Designing a nanobody against a Pseudomonas acyl carrier protein

Our target is a putative acyl carrier protein from Pseudomonas, possibly just one domain of it: MNASVAQTCIESKVIALLSGYFPTSQGKIGRCSRLVEDLNVDSVDVVEIIIMLDEAFNVDLPPYQVEAWNSVSDIIHSVAAARGA

Our starting nanobody, numbered sequentially along the chain: QVQLVESGGGLVQAGGSLRLSCAASGFTEDINSMWWYRQAPGKEREWVAAIAVSTGRTWYADSVKGRFTISRDNAKNTVYLQMNSLKPEDTAVYYCNVETRGSDGTYEDYWGQGTQVTVSA

Predicted structure:
């Protein structure tokens, strides 16, 4: 069904932006990538990622959701929820 | 009506340059971001570059960093992809994608028809 194309587009776009943010990335970033363990995300990175996503998707990600992020999948879910998907 | 029209594709030798354009018209919604994708024969569509409309911030796939530049002309509602140092691996149909947000908070993605880029060895 063509509705699933829009959801795939969100995931693809989030992964694309994260891949661009980590220019020395250690291999392929996917939905299962762990923020701390795999990507070495720190608190400054989290702030930068929020800003990047807010800009690209015109959303306002709530801090309480961000505090619960463990994997790229959590980020994708937060963006999708903010867009009303 | 809403239209995205890509142009600027063609045949070029490796090491050469091309500039793609995507003219957006008929949009009543605010455009959030503009994106370039490409698809080579028999392969999955892959992301190339993106630009956020409000800030002008840009992002690039690793395979094109340093060679491609995305830019935007606010007055013309047009996004560009400057492609330098082209390689045969860059051969593909290039697609423009525009993301909008309506006043009711709904999001829409729009796709152009594509423009062919062919890079000969």
């Amino acid at each position: 069904m063509n509705a699933s194309v829009a959801q795939t587009c969100i995931e693809s776009k989030v992964i694309a932006l994260l891949s661009g943010y980590f220019p020395t990335s250690q291999g392929k970033i996917g939905r299962c990538s762990r923020l701390v363990e795999d990507l070495n995300v720190d608190s400054v990175d989290v702030v930068e990622i929020i800003i990047m996503l807010d800009e690209a998707f015109n959303v306002d990600l709530p801090p309480y959701q961000v505090e619960a992020w463990n994997s790229v999948s959590d980020i994708i879910h937060s963006v999708a929820a903010a867009r009303g998907a | 009506q809403v239209q995205l029209v890509e142009s600027g594709g063609g045949l070029v030798q490796a090491g050469g340059s091309l500039r793609l354009s995507c003219a957006a018209s008929g949009f009543t919604e605010d455009i959030n971001s503009m994106w370039w994708y490409r698809q080579a024969p028999g392969k999955e569509r892959e992301w190339v570059a993106a630009i956020a409309v409000s800030t002008g911030r840009t992002w690039y796939a690793d395979s094109v960093k340093g060679r491609f530049t995305i830019s935007r002309d606010n007055a013309k509602n047009t996004v560009y992809l400057q492609m330098n140092s082209l390689k045969p691996e860059d051969t593909a149909v290039y697609y423009c994608n525009v993301e909008t947000r309506g006043s009711d908070g709904t999001y829409e993605d729009y796709w152009g028809q594509g423009t062919q880029v062919t890079v000969s060895a």

The structures and binding effects here are all computed predictions, not experimental findings.

We begin with Arg101→Lys and Gly102→Ser, in the binder's CDR3. Arg101 grazes the target's Asn58, and Gly102 has no steady contact. The variant is predicted to bind more strongly. Neither new residue holds a contact, and the binder's Asn32 and Ser33 actually lose theirs, so the interface doesn't explain the gain. We keep both mutations, and this becomes our template, the best design so far.

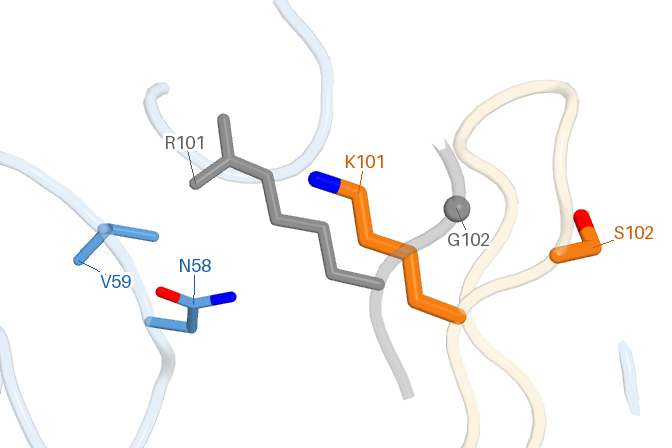
Arg101→Lys and Gly102→Ser beside the target's Asn58 and Val59, with old side chains gray, new ones orange and target residues blue. In every panel, a dashed line is a polar contact in that particular model; the description keeps to bonds found in a majority of the models.

Next come Glu99→Arg and Asp109→Thr, also in CDR3. Both acids form salt bridges to the target's Lys13; Glu99 also bridges to its Arg83, and Asp109 rests against its Cys9. Here's my read: probably a large loss in predicted affinity. The binder docks differently, with Arg99 pairing with the target's Glu48 and Thr109 out of contact. I suspect that removing two negative charges and adding a positive one spoils the match with a basic patch.

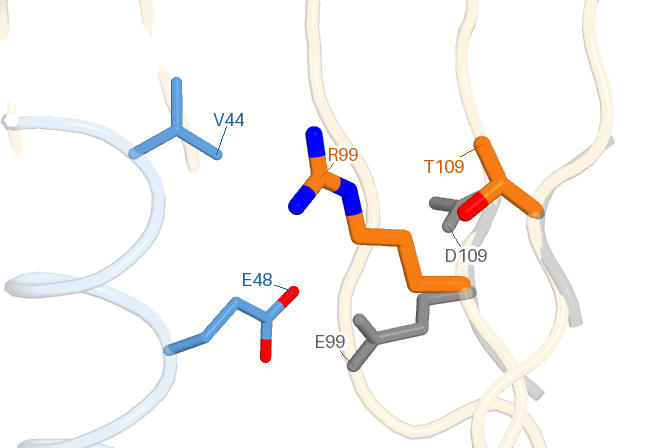
Glu99→Arg and Asp109→Thr near the target's Val44 and Glu48, with the old binder laid onto the new pose.

Now take Ser33→Arg in CDR1 with Ala52→Gly in CDR2. The old residues just brush the target's Ala56 and Glu55, respectively. Predicted binding after these mutations: sharply reduced, tentatively. No reliable pose emerges. Arginine may be too bulky so close to the target helix, though the glycine could also contribute.

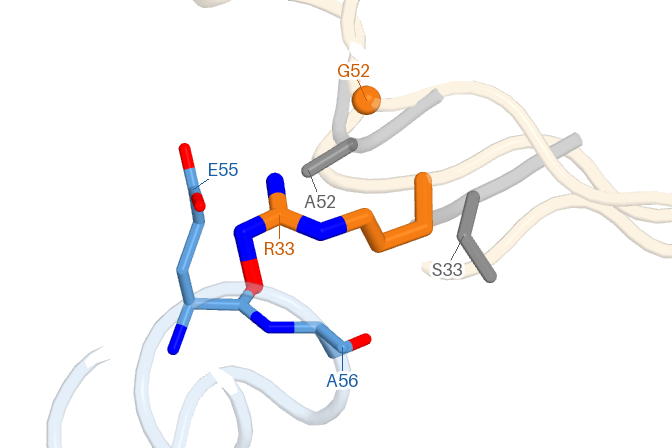
Ser33→Arg and Ala52→Gly beside the target's Glu55 and Ala56.

Our next candidate is Tyr107→Phe, in CDR3, where the tyrosine lies against the target's Arg83. With this mutation, the binder is expected to bind just about as before. Phenylalanine keeps that contact, and the binder's Asn32 gains a hydrogen bond to the target's Asn58. The ring seems to be enough in this setting. With no clear gain, the template keeps its tyrosine.

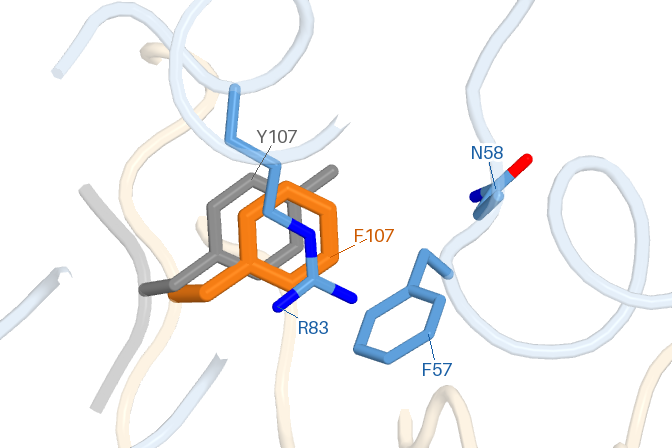
Tyr107→Phe with the target's Phe57, Asn58 and Arg83.

Consider Ala52→Leu with Glu99→Ile. Ala52 skims the target's Glu55, while Glu99 bridges to its Lys13 and Arg83. Upon these mutations, the complex is predicted to form far less readily. There is no trustworthy pose to inspect. Isoleucine cannot make salt bridges, which is a plausible cause, but leucine may also crowd the helix.

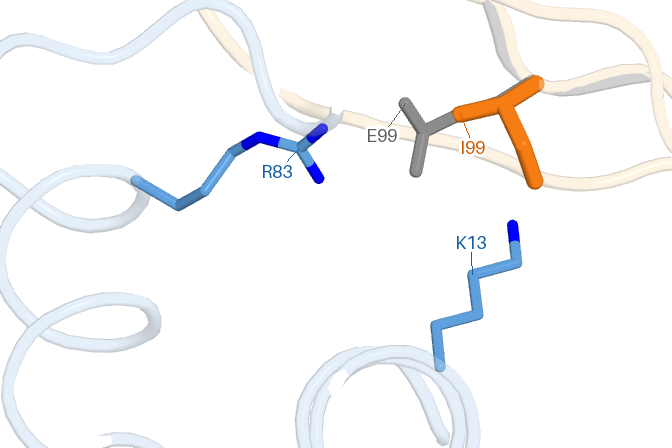
Glu99→Ile by the target's Lys13 and Arg83, with the variant laid onto the earlier design's pose.

Then we have Ser33→Pro and, in CDR3, Glu108→Gln. Ser33 lightly touches the target's Ala56, and Glu108 its Asn2 and Ala3. As modelled, this variant probably binds much less strongly. The pose shifts, with Pro33 against Ala56, the binder's Ala52 against Glu55, and Gln108 free of the target. Proline restricts the backbone and donates no hydrogen bond, so it may distort CDR1, although we can't separate the two mutations.

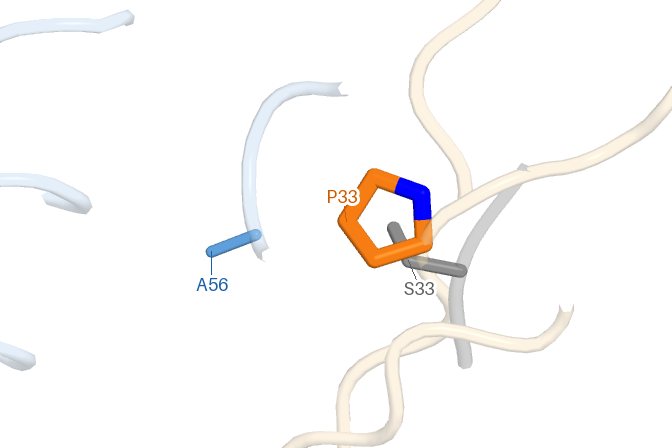
Ser33→Pro next to the target's Ala56.

In CDR2, let's pair Ala52→Arg with Trp59→Leu. Ala52 hardly reaches the target's Glu55, while Trp59 spreads over its Leu17, Met52, Glu55 and Ala56. My read on this pair: probably a large loss in computed affinity. No dependable pose is found. Leucine likely covers too little of that mostly hydrophobic surface, and arginine may not fit in alanine's place.

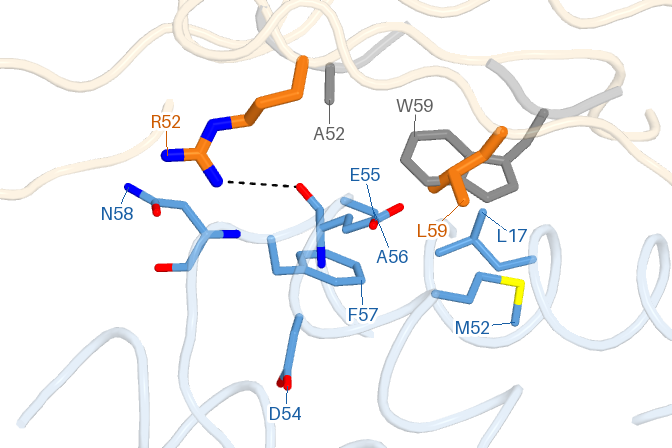
Trp59→Leu and Ala52→Arg with the target's Leu17, Met52 and Asp54 through Asn58.

Now Glu99→Asp, which shortens the acid that bridges to the target's Lys13 and Arg83. Predicted binding after this mutation: improved, tentatively. The pose shifts, and Asp99 keeps the Arg83 bridge, gives up Lys13 and settles against the target's Phe57. The binder's Asn32 and Ser33 gain hydrogen bonds to the backbone of Phe57 and Ala56, respectively, while its Trp47 and Trp59 lose some packing. Perhaps the shorter side chain lets CDR1 seat closer without sacrificing the charge. This is our new template.

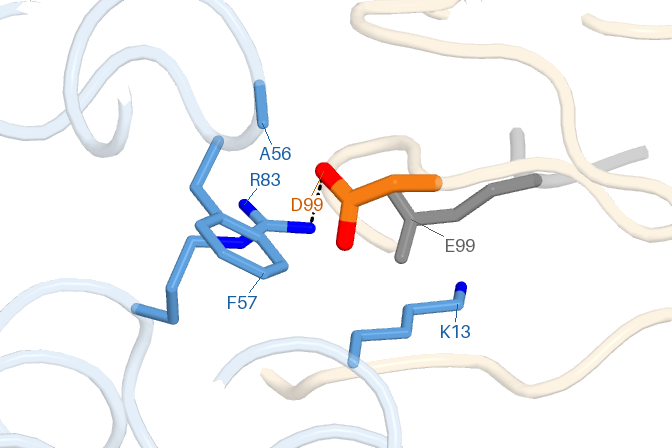
Glu99→Asp among the target's Lys13, Ala56, Phe57 and Arg83.

The next candidate is Ser33→Leu. The serine now nestles against the target's Ala56 and hydrogen-bonds to its backbone. With leucine, the binder is predicted to bind less avidly. Leu33 still touches Ala56, but the hydrogen bond goes, the pose shifts, and the binder's Asn32 and Asp99 let go of the target's Phe57. Contacts gained elsewhere, including a salt bridge from Asp109 to the target's Lys13, don't appear to compensate. This spot seems to suit a small, polar residue.

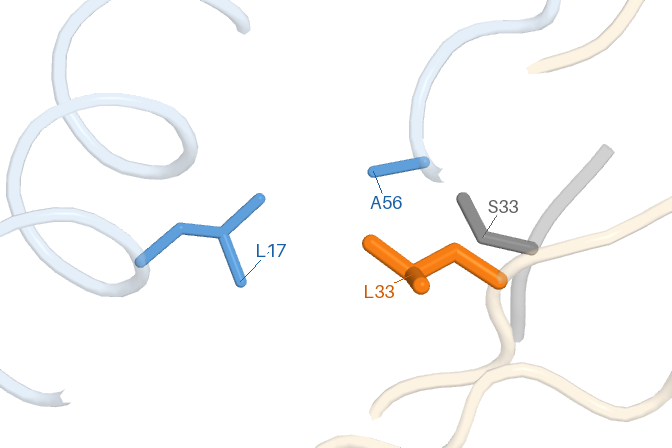
Ser33→Leu near the target's Leu17 and Ala56.

Take Glu29→Ser in CDR1 together with Glu108→Ala. Neither glutamate has a steady contact in this template. Upon these mutations, the modelled complex forms more readily. The new residues don't engage the target either, but the binder's Asp99 regains the bridge to Lys13, its Lys101 hydrogen-bonds to the backbone of Asn58, and its Tyr107 leans on Asn58. The effect looks indirect; shedding spare negative charge may help against a target that is acidic overall. Both mutations join the template.

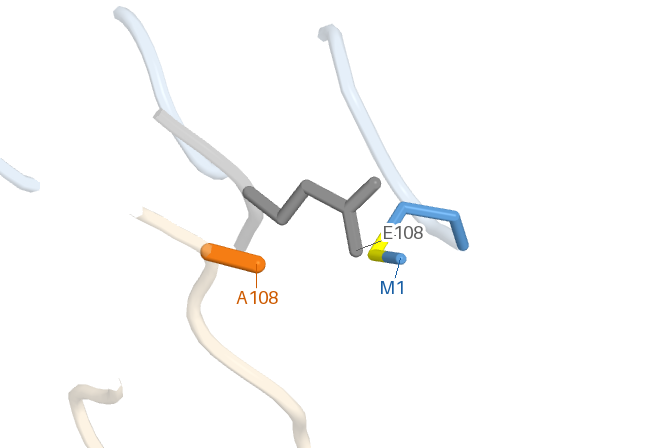
Glu108→Ala with the target's Met1.

We return to Tyr107→Phe, this time with Asp109→Gly. Tyr107 now hydrogen-bonds to the backbone of the target's Asn58 and touches its Asn58, Val59 and Arg83. Asp109 bridges to the target's Lys13 and meets its Ala6. The variant is predicted to bind less strongly. Phe107 loses the hydrogen bond and Val59, Gly109 makes no lasting contact, and Asp99 loses its Lys13 bridge too. Since phenylalanine was tolerated earlier, I suspect the missing acid, but the tyrosine's hydroxyl may matter more in this template.

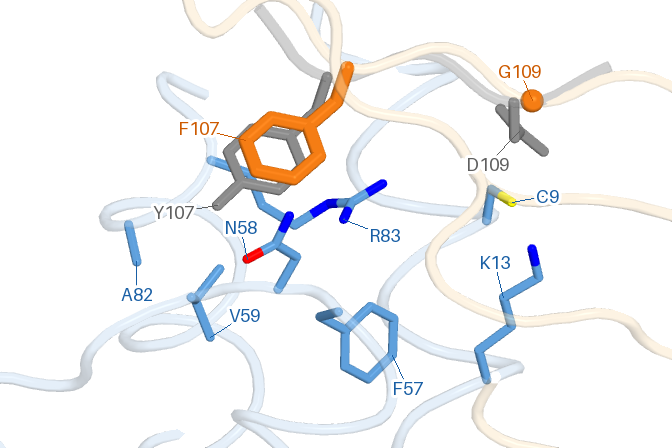
Tyr107→Phe and Asp109→Gly with the target's Cys9, Lys13, Phe57, Asn58, Val59, Ala82 and Arg83.

Over in CDR2 we have Arg57→Val. The arginine lies along the target's Met52 and forms a salt bridge with its Glu55. Here's my read: probably a loss in predicted affinity. Val57 touches Glu55 but cannot pair with its charge, and it no longer reaches Met52. Both length and positive charge seem useful here.

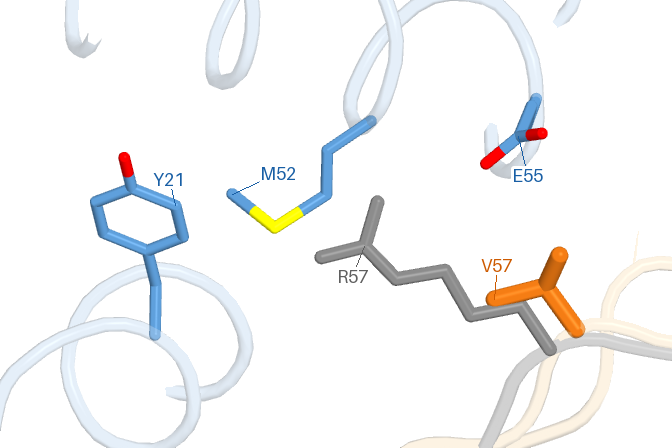
Arg57→Val near the target's Tyr21, Met52 and Glu55.

Nearby is Trp59→Pro, where the tryptophan now covers the target's Leu17, Gly20 and Met52. Predicted binding after this mutation: greatly reduced, tentatively. Pro59 only grazes Leu17, and the binder's Asn32, Trp35 and Asp99 all lose contacts with the target's Phe57. This single mutation suggests that the broad ring anchors the interface, though proline may also disturb the binder's own strand.

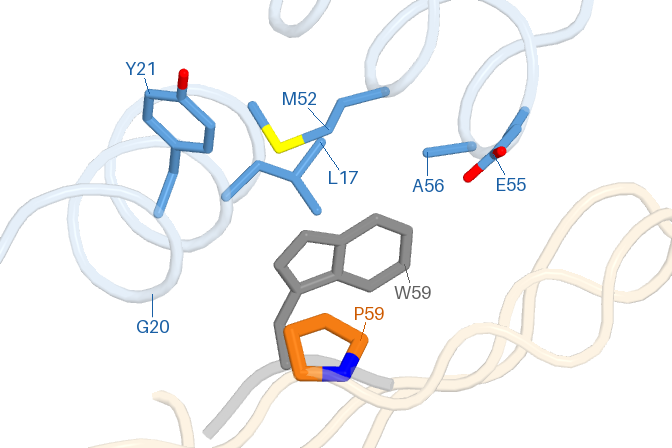
Trp59→Pro facing the target's Leu17, Gly20, Tyr21, Met52, Glu55 and Ala56.

Back in CDR3, consider Asn97→Arg and Lys101→Asn. Asn97 hydrogen-bonds to the target's Lys13, and Lys101 lies against its Asn58, bonding to the backbone. With these mutations, the binder is expected to bind far less avidly. It takes a different pose, with Arg97 bridging to the target's Glu48 and Asn101 out of contact. As with Arg99, a positive charge aimed at Lys13 may be repelled, though the loss of Lys101 could add to the damage.

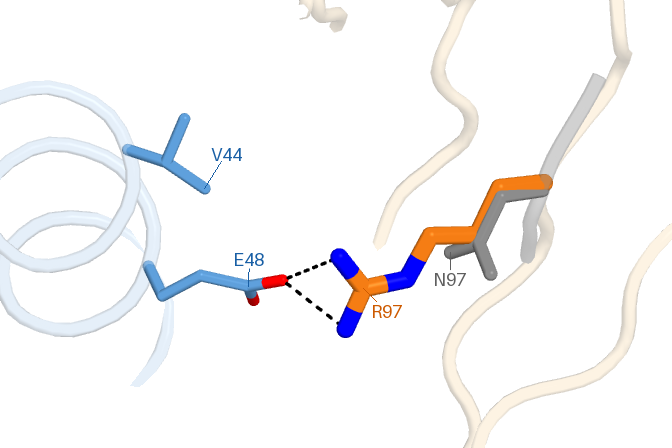
Asn97→Arg near the target's Val44 and Glu48, with the old binder laid onto the new pose.

Next, Ser54→Leu in CDR2 comes with Asp99→Gly. Ser54 brushes the target's Glu55, while Asp99 bridges to its Lys13 and Arg83 and touches its Phe57. Upon these mutations, the complex is expected to form much less readily. The pose shifts, Gly99 only skims Lys13, and Leu54 only skims the target's Asn58. Every candidate lacking an acid at position 99 has fared poorly, which points to the lost charge, although each carried a second mutation.

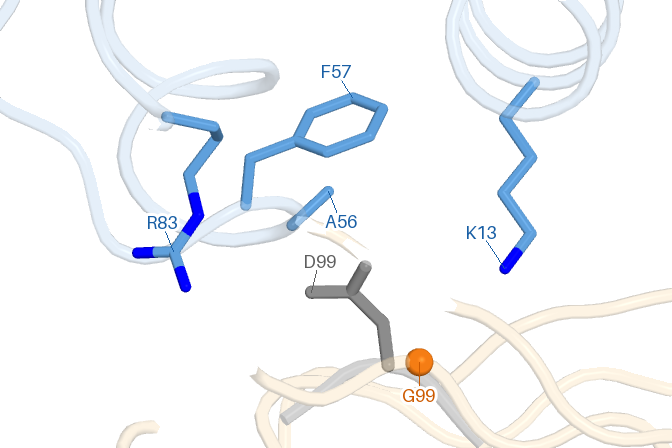
Asp99→Gly among the target's Lys13, Ala56, Phe57 and Arg83.

Now Ala52→Phe with Lys101→Asn. Ala52 sits against the target's Glu55, and Lys101 holds the backbone of its Asn58. This variant is predicted to bind less strongly. Phe52 reaches the target's Leu17, Met52, Glu55 and Ala56, and Asn101 still hydrogen-bonds to Asn58. But the pose shifts, and despite new contacts elsewhere, the binder's Tyr107 loses Asn58 and its Trp35 loses Phe57. The ring may wedge the binder out of place, though either mutation could be responsible.

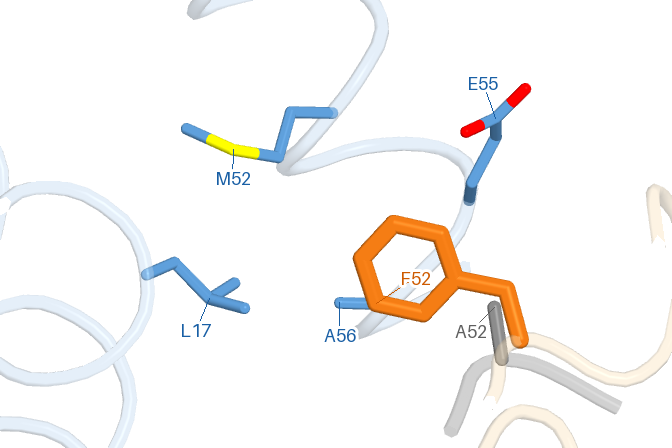
Ala52→Phe against the target's Leu17, Met52, Glu55 and Ala56.

The best design overall therefore carries Glu29→Ser, Glu99→Asp, Arg101→Lys, Gly102→Ser and Glu108→Ala. It is predicted to bind far better than our starting nanobody, with a confidently modelled interface.

Its sequence: QVQLVESGGGLVQAGGSLRLSCAASGFTSDINSMWWYRQAPGKEREWVAAIAVSTGRTWYADSVKGRFTISRDNAKNTVYLQMNSLKPEDTAVYYCNVDTKSSDGTYADYWGQGTQVTVSA

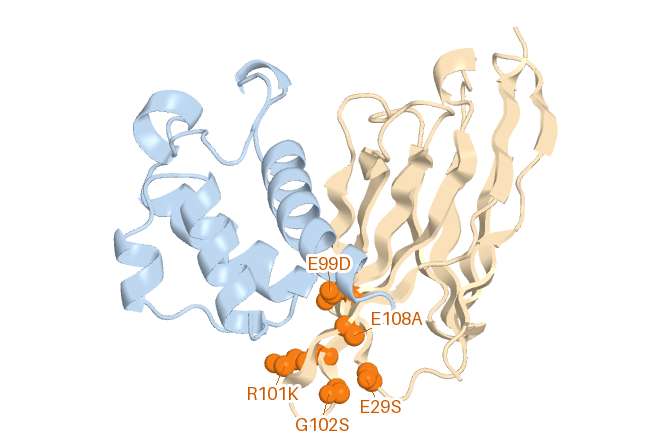
The final complex, with the target pale blue, the binder pale orange and the side chains that differ from the start as orange spheres.

So what does this target want? The predictions favor acids facing its Lys13 and Arg83: aspartate over glutamate at binder position 99, supported by Asp109 and a neutral, polar Asn97. They favor a broad aromatic, the binder's Trp59, over the target's Leu17 and Met52, and a long positive side chain, Arg57, reaching the target's Glu55. The binder's Trp35 and Trp47, never varied here, add further packing.

Along the target's Ala56 to Asn58, the favored design makes backbone hydrogen bonds through Asn32, a small Ser33, Lys101 and Tyr107. Alanine remains the safest choice at binder position 52, though its replacements were only tried in pairs, and neutral residues at 29 and 108 appear helpful together. The predictions argue against arginine at 97 or 99, stripping the acids that face the basic patch, bulk or proline at 33, and giving up the tryptophan at 59.